The starting design is an 84-residue minibinder that lays a strand and two helices against the TonB protein of Pseudomonas, a Gram-negative bacterium. Every structure here is a model, and whether an edit strengthens, weakens or preserves binding is decided by computation, not measurement.

Target: MLAHLQKYKKYPPGAQRSGKEGMNRLRFVVDGEGNVLSYELEGRSGNADLDRATLEMIRKAQPLPKPPADLLKNGSVELVAPFVYNIDKRRR

Starting design: SDEDDDYIELEIDIDKMWEQMKDELEEKLRELRRRGAGSEEAEEEVKQEVLARLLREQIMRQWYRELARKLRKERRRELEEASQ

Predicted structure:
């Protein structure tokens, strides 16, 4: 049972050294209510399935926790986040 | 100057999130299968829901880390001004 979860945790050791396989970076803007106003991939993984997974995750997570008011600039805050995936080479 | 500080770099580690939630995810999947609802599609939906919740938790922690950074900067600046 735990073995299923382990396979989602990280890259195989040999593949992770390429640095960008299974990693993308998402730039997104969040308003004061936790809504994602915009999002785009700043750095693509080279794998469309992983890129799609990152975009779906941010869509599904809305509304996000509200940013403290001190962090807002003109009613929003911009973030950049790397997403690291170990499962893109799988059958499913 | 706005170009250099227009965004917050988020400290998200997906692997660490999975490790923190692995027991809960296994329990949810076990319950789903026990009810006879363990289709491949249904299990994927549970995984996505757990990931969404983990992402929200990481973002909430990042908000407070960034707020704490701003408050420390303001306090340090105040102390430096008082020493002048």
């Amino acid at each position: 049972m735990l073995a299923h979860l382990q396979k989602y945790k990280k890259y195989p050791p040999g593949a992770q050294r390429s640095g960008k396989e299974g990693m993308n970076r998402l730039r997104f803007v969040v308003d004061g209510e936790g809504n994602v106003l915009s999002y785009e991939l700043e750095g693509r993984s080279g794998n469309a399935d992983l890129d799609r997974a990152t975009l779906e995750m941010i869509r599904k997570a809305q509304p996000l926790p509200k940013p403290p008011a001190d962090l807002l600039k003109n009613g929003s805050v911009e973030l950049v986040a790397p997403f690291v995936y170990n499962i893109d080479k799988r059958r499913r | 100057s706005d170009e250099d500080d227009d965004y917050i770099e988020l400290e998200i580690d997906i692997d660490k999130m999975w490790e923190q939630m692995k027991d809960e995810l296994e329990e949810k999947l076990r319950e789903l299968r026990r009810r006879g609802a363990g289709s491949e599609e249904a299990e994927e939906e549970v995984k996505q829901e757990v990931l969404a919740r983990l992402l929200r938790e990481q973002i909430m922690r990042q908000w407070y880390r960034e707020l704490a950074r701003k408050l420390r900067k303001e306090r340090r600046r105040e102390l430096e001004e008082a020493s002048q």

The binder's strand pairs with the target's through backbone hydrogen bonds from Ile8 and Leu10 to target Glu78 and Val80. On the binder's first helix, Ile14 rests against target Met57 and Phe83. The second helix sets Leu55, Ile59 and Trp63 along a hydrophobic, proline-rich surface, while its Arg56 hydrogen-bonds to the target's backbone. Each design below edits the incumbent, the best binder so far.

Problem: Is predicted binding lost with K47T?

Solution: No, it is preserved. Lys47, on the second helix, lies against target Tyr8, and the shorter threonine makes no lasting contact. Binder Ala52 meanwhile picks up target Lys60. The lysine's contact appears dispensable, and the incumbent stays.

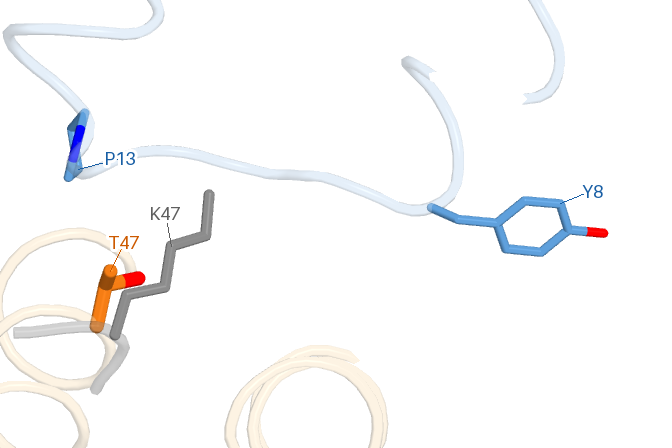
K47T near target Tyr8 and Pro13, with the old side chain gray, the new one orange and target residues blue. These views use one predicted model apiece and draw its polar contacts as dashes; a bond that most other predictions lack is treated as absent in the text.

Problem: Is the design with I14L, E26M and W63K a gain or a loss for binding, in your view?

Solution: Seemingly a large loss, with no reliable placement predicted. Trp63 hydrogen-bonds to the backbone of target Pro65 and covers Pro67, Pro68, Leu71, Val77 and Leu79. A charged, flexible lysine plausibly suits that greasy patch poorly, but the two first-helix edits could also contribute. None is kept.

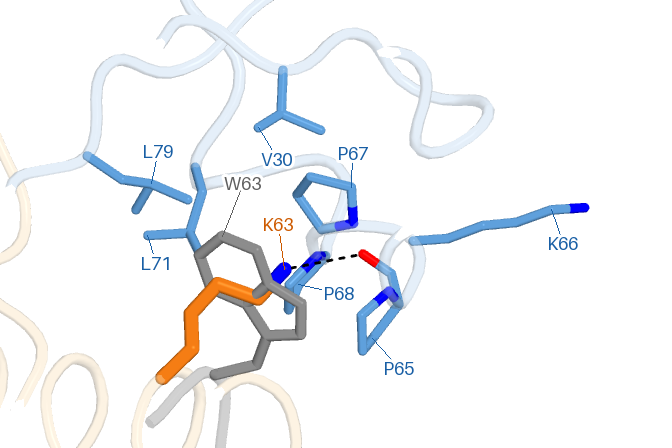
W63K among target Pro65, Pro67, Pro68, Leu71 and Leu79.

Problem: Are D15E, E26D and E45W together likely to hurt the interaction?

Solution: Yes, the prediction is that they hurt it. Binder Asp15 and Glu26 only graze the target, Glu45 has no stable contact, and none of their replacements finds one. The binder shifts and its Lys47 leaves target Tyr8, but the contacts do little to explain the decline. The incumbent stands.

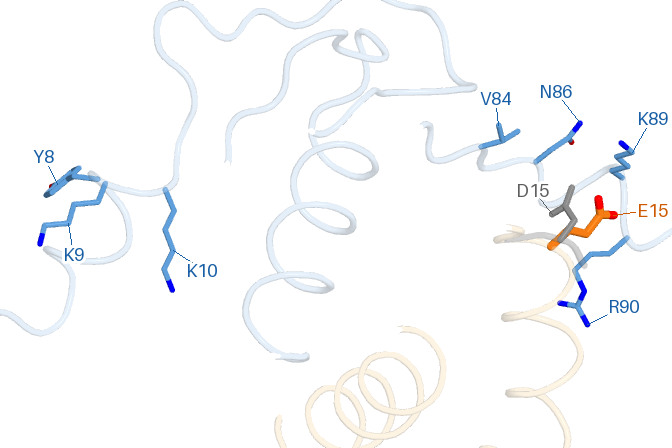
D15E near target Lys9, Val84 and Asn86.

Problem: What is your verdict on I8Y, I59L and L67M: a help, a hindrance, or neither?

Solution: A predicted hindrance, and the binder cannot be placed with confidence. All three original residues make nonpolar contacts: Ile8 with target Val77, Ile59 with target Phe28, Leu64 and Pro65, and Leu67 with target Pro68. Shape may matter as well as greasiness, though this design cannot single out an edit. It is set aside.

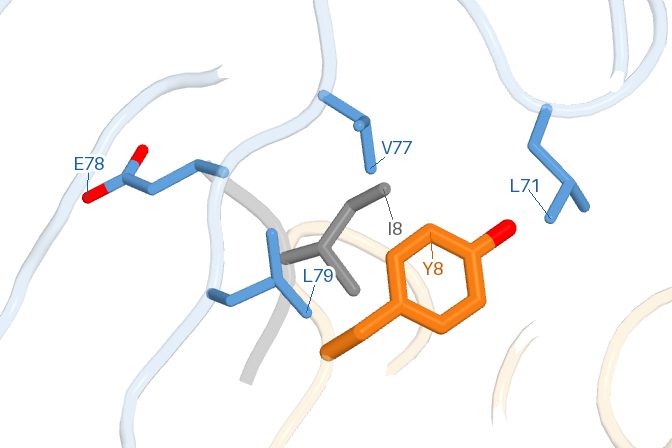
I8Y beside target Leu71, Val77, Glu78 and Leu79.

Problem: Would D15N be a gain or a loss for binding?

Solution: Neither one, as modelled. Where the first-helix aspartate only brushes the target, neutral asparagine nestles against target Asn86 and hydrogen-bonds to its backbone. Binder Lys47 loses target Tyr8. The new bond brings no net benefit, so Asp15 stays.

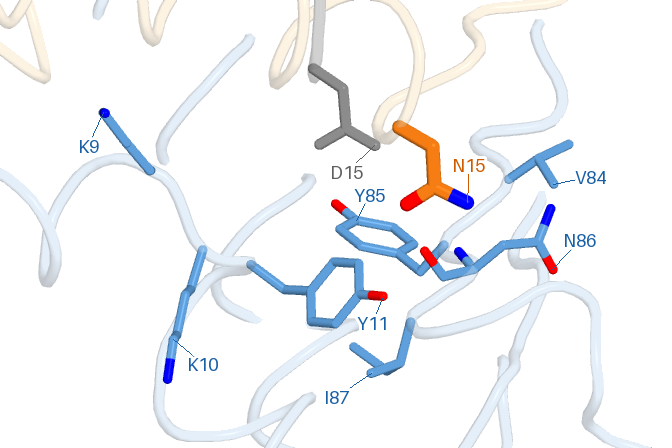
D15N near target Val84, Tyr85 and Asn86.

Problem: Would I8D likely compromise the binder's hold on the target?

Solution: Unlikely; the computed hold stays about the same. Yet aspartate, a poor strand former, gives up Ile8's contact with target Val77 and its backbone bonds to Glu78 and Val80. The binder shifts, its Tyr7 comes away, and its Glu9 loses a salt bridge to target Arg25. These losses leave the even outcome unexplained. Ile8 is retained.

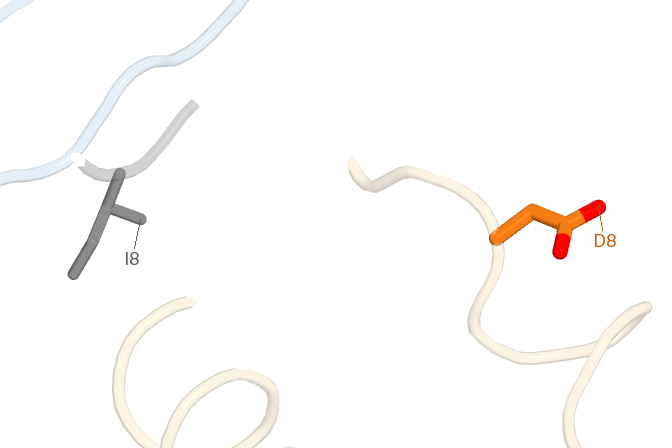
I8D, with the old binder overlaid on the new pose and no target residue near enough to draw.

Problem: Is predicted binding lost with I59L alone?

Solution: Yes, it declines. Leucine touches the same target residues as isoleucine, Phe28, Leu64 and Pro65, but the binder moves, parting its Ile14 from target Phe83 and its Lys47 from target Tyr8. Moving the side chain's branch point probably changes how the second helix seats. The edit is dropped.

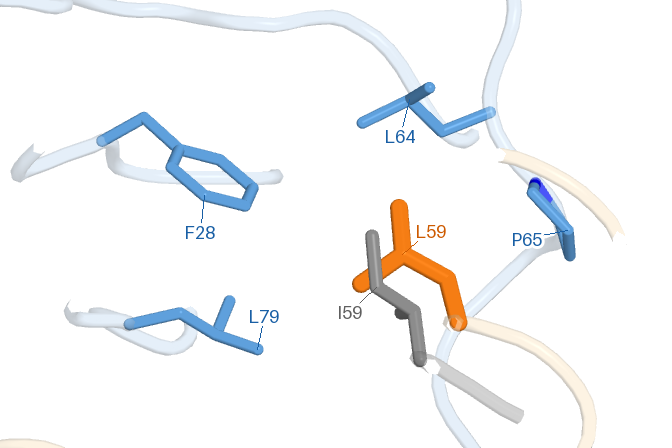
I59L against target Phe28, Leu64, Pro65 and Leu79.

Problem: Would you call R56F a gain or a loss for binding?

Solution: Seemingly a large loss, and the model finds no trustworthy arrangement. Arg56 reaches from the second helix to the backbone of target Lys60 and Ala61, where a target helix ends, and leans on Pro65. Phenylalanine's ring cannot donate those hydrogen bonds, which is the likely cost. Arginine stays.

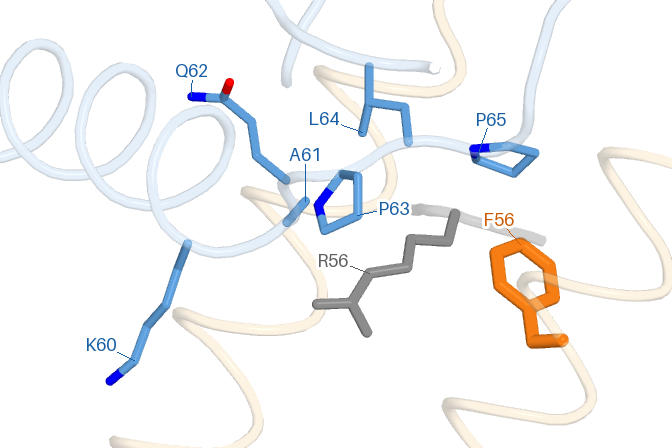
R56F, overlaid on the earlier design's pose, near target Lys60, Ala61, Pro63 and Pro65.

Problem: Is I14V likely to hurt the interaction?

Solution: No, it is predicted to help. Valine keeps target Phe83, trades Met57 for Tyr85, and forms a backbone hydrogen bond with Val84. The smaller side chain may let the main chain draw closer to the target's strand. Binder Ile8 also gains target Leu79, although the Glu9 salt bridge and the Lys47 contact lapse. This design becomes the incumbent.

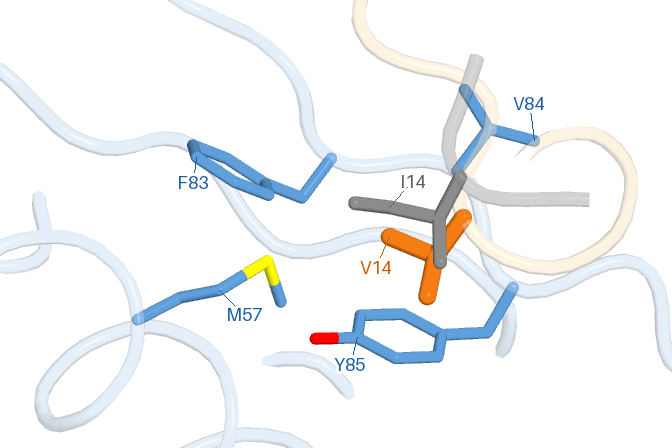
I14V among target Met57, Phe83, Val84 and Tyr85.

Problem: Are D15G, L25F and L29V a help, a hindrance, or neither?

Solution: A help, by prediction. In the incumbent, Asp15 now hydrogen-bonds to the backbone of target Asn86, and glycine gives that up. Binder positions 25 and 29 have no firm target contact before or after, while Ile59 gains target Phe28. The first helix may settle differently, but the contacts offer no clear cause. All three edits carry forward.

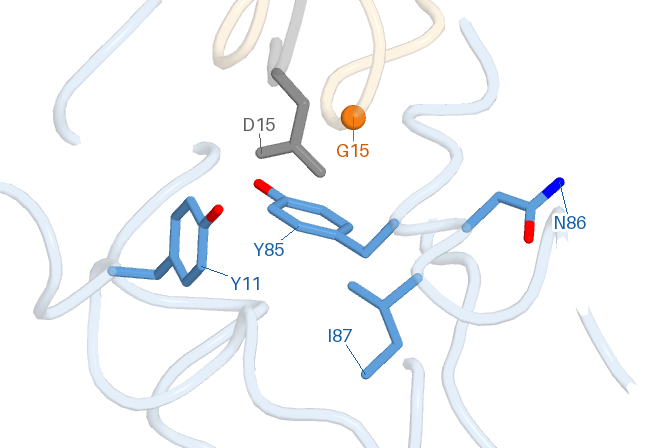
D15G near target Tyr11, Tyr85, Asn86 and Ile87.

Problem: Would I8V, E26R and E45L be a gain or a loss for binding?

Solution: A large predicted loss. Val8 lacks isoleucine's contacts with target Val77 and Leu79, and the backbone bonds from binder positions 8 and 10 disappear. Neither Arg26 nor Leu45 engages the target. The unpaired strand is a suspect, but I8D lost contacts there without penalty, so valine cannot simply be blamed. The incumbent remains.

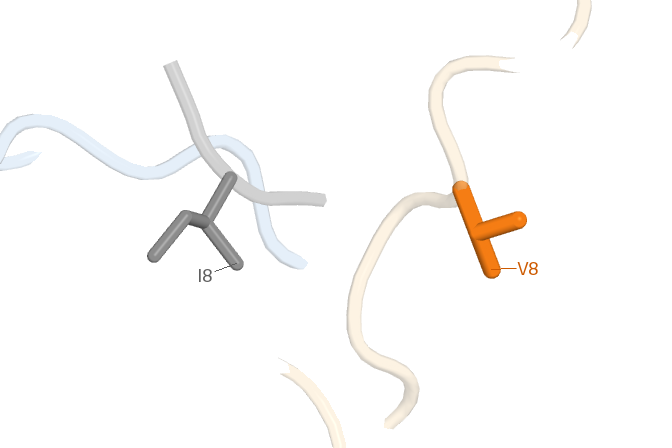
I8V, with the old binder superimposed on the new pose and no target residue within drawing range.

Problem: Would E40R likely compromise the binder's hold?

Solution: Unlikely; the modelled hold hardly changes. Glu40, on the second helix, merely skims target Lys7, and arginine finds no regular partner. Reversing so peripheral a charge apparently matters little. The edit is not adopted.

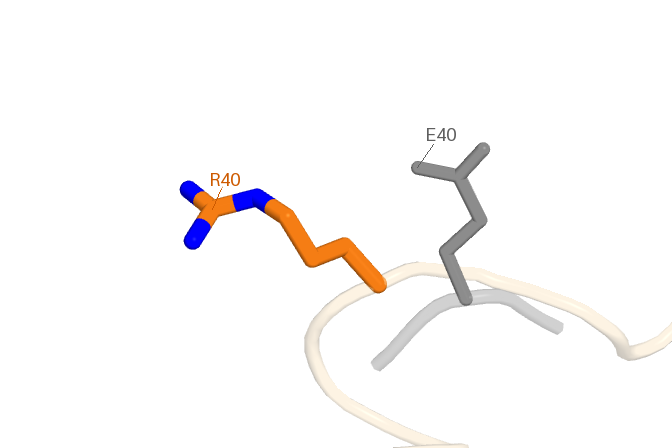
E40R, with the old binder laid over the new pose and no target residue close enough to show.

Problem: Is predicted binding lost with E49D?

Solution: No, it is preserved. Glu49, also on the second helix, has no persistent contact, whereas aspartate forms a salt bridge with target Lys60. Such a pair may earn little if water competes for both charges. Glu49 stays.

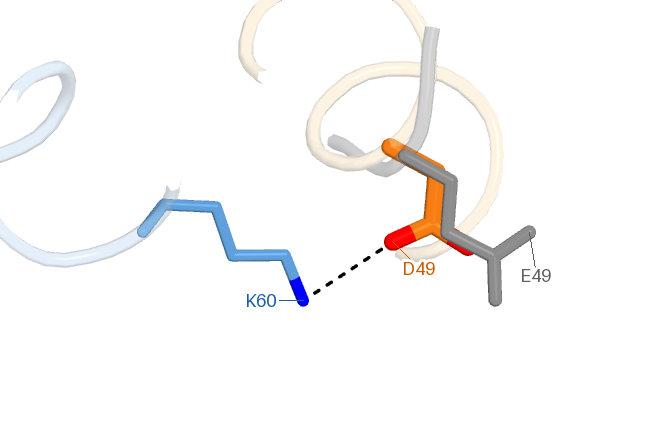
E49D beside target Lys60.

Problem: Do you see L10A, E26N and L55F as a gain or a loss?

Solution: Seemingly neither; the prediction is a wash. Phe55 keeps target Met57, Ile58 and Phe83, gives up Ala61, and reaches Phe28 and Leu64. Ala10 keeps its backbone bond to target Val80 and touches Ala81, while Asn26 stays clear. However, binder Ile12 loses its backbone bonds to target Pro82 and Val84, perhaps cancelling the wider packing. Nothing is carried forward.

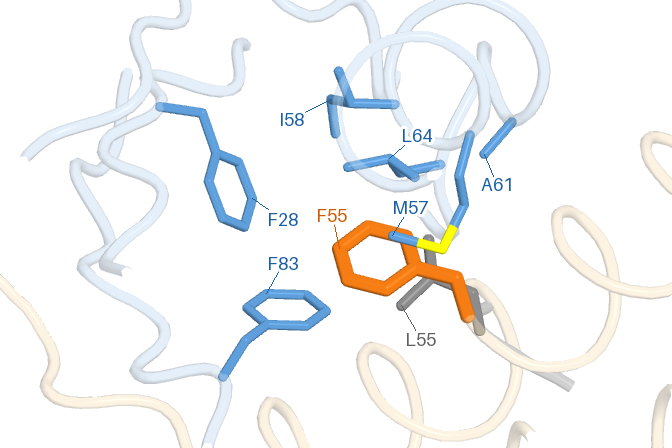
L55F among target Phe28, Met57, Ile58, Leu64 and Phe83.

Problem: Are E43A, Q62V and W63F likely to hurt the interaction?

Solution: No, they are expected to help. Glu43 hardly reaches target Lys7, but the small, nonpolar Ala43 fits against target Leu5 and Tyr8. Phe63 covers most of tryptophan's patch, losing target Val30 and the hydrogen bond to Pro65. Binder position 62 remains out of contact. On the first helix, Gly15 and Trp18 gain hydrogen bonds to target Tyr11 and Lys9, respectively. The credit cannot be divided, and all three edits enter the incumbent.

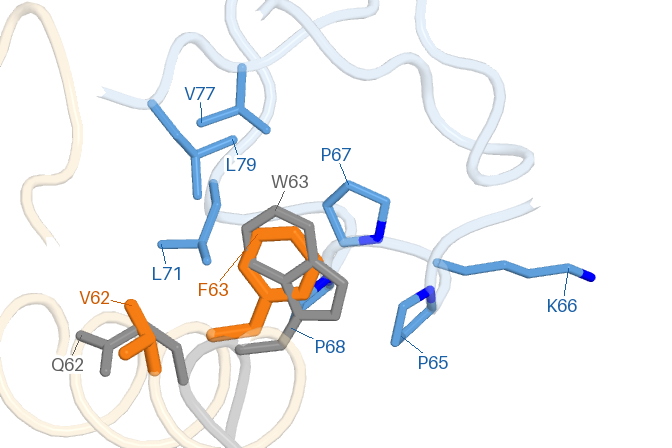
W63F and Q62V near target Pro65, Pro67, Pro68, Leu71 and Leu79.

Problem: What is your verdict on Q48M: a help, a hindrance, or neither?

Solution: A hindrance, as computed. Gln48 lightly touches target Lys60, while methionine lies against target Glu56, and binder Glu45 and Ala52 gain Lys60. But the first helix's Met21, Phe25 and Val29 lose target Lys9, Leu5 and Leu2, respectively. The local gains apparently do not repay that loss, so Gln48 stays.

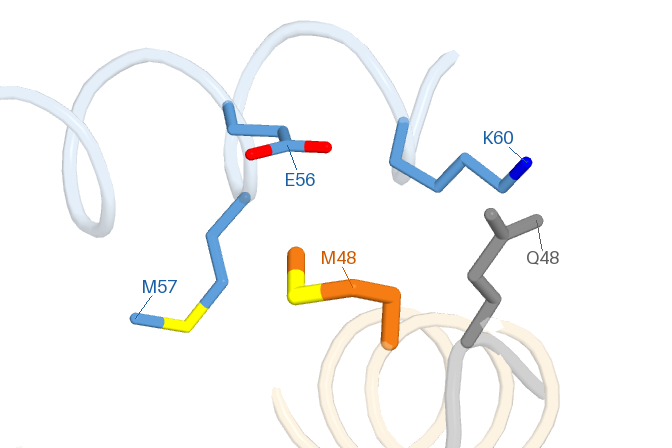
Q48M near target Glu56, Met57 and Lys60.

The best design carries I14V, D15G, L25F, L29V, E43A, Q62V and W63F. Its interface is modelled with confidence, and it is predicted to bind far better than the start.

Final design: SDEDDDYIELEIDVGKMWEQMKDEFEEKVRELRRRGAGSEEAAEEVKQEVLARLLREQIMRVFYRELARKLRKERRRELEEASQ

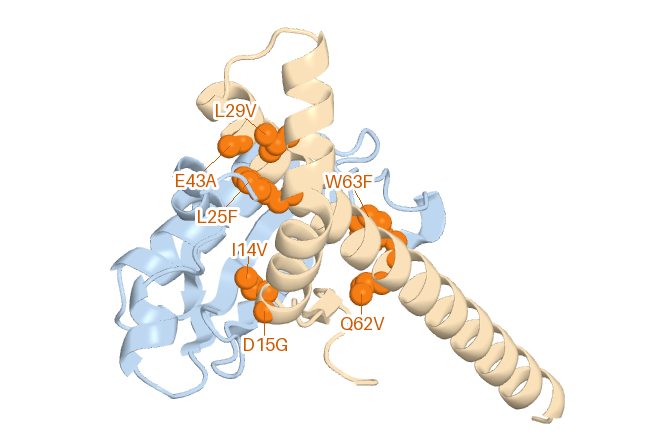
The final complex, with the target pale blue, the binder pale orange and side chains that differ from the start as orange spheres.

For this target, the predictions favor a binder whose backbone pairs with the target's strand from Glu78 to Val84, using positions 8, 10, 12 and 14, with compact valine at 14. They favor a second helix with a hydrophobic residue at 55, hydrogen-bonding arginine at 56, isoleucine at 59, and an aromatic ring at 63 over the target's prolines. The best model also holds the target's N-terminal stretch with binder Trp18, Met21, Phe25, Val29 and Ala43, though none of these was tested alone.

The predictions disfavor phenylalanine at 56, leucine at 59 and methionine at 48, and, less certainly, lysine at 63. An added hydrogen bond or salt bridge at the rim, as at 15 or 49, brings no predicted gain by itself.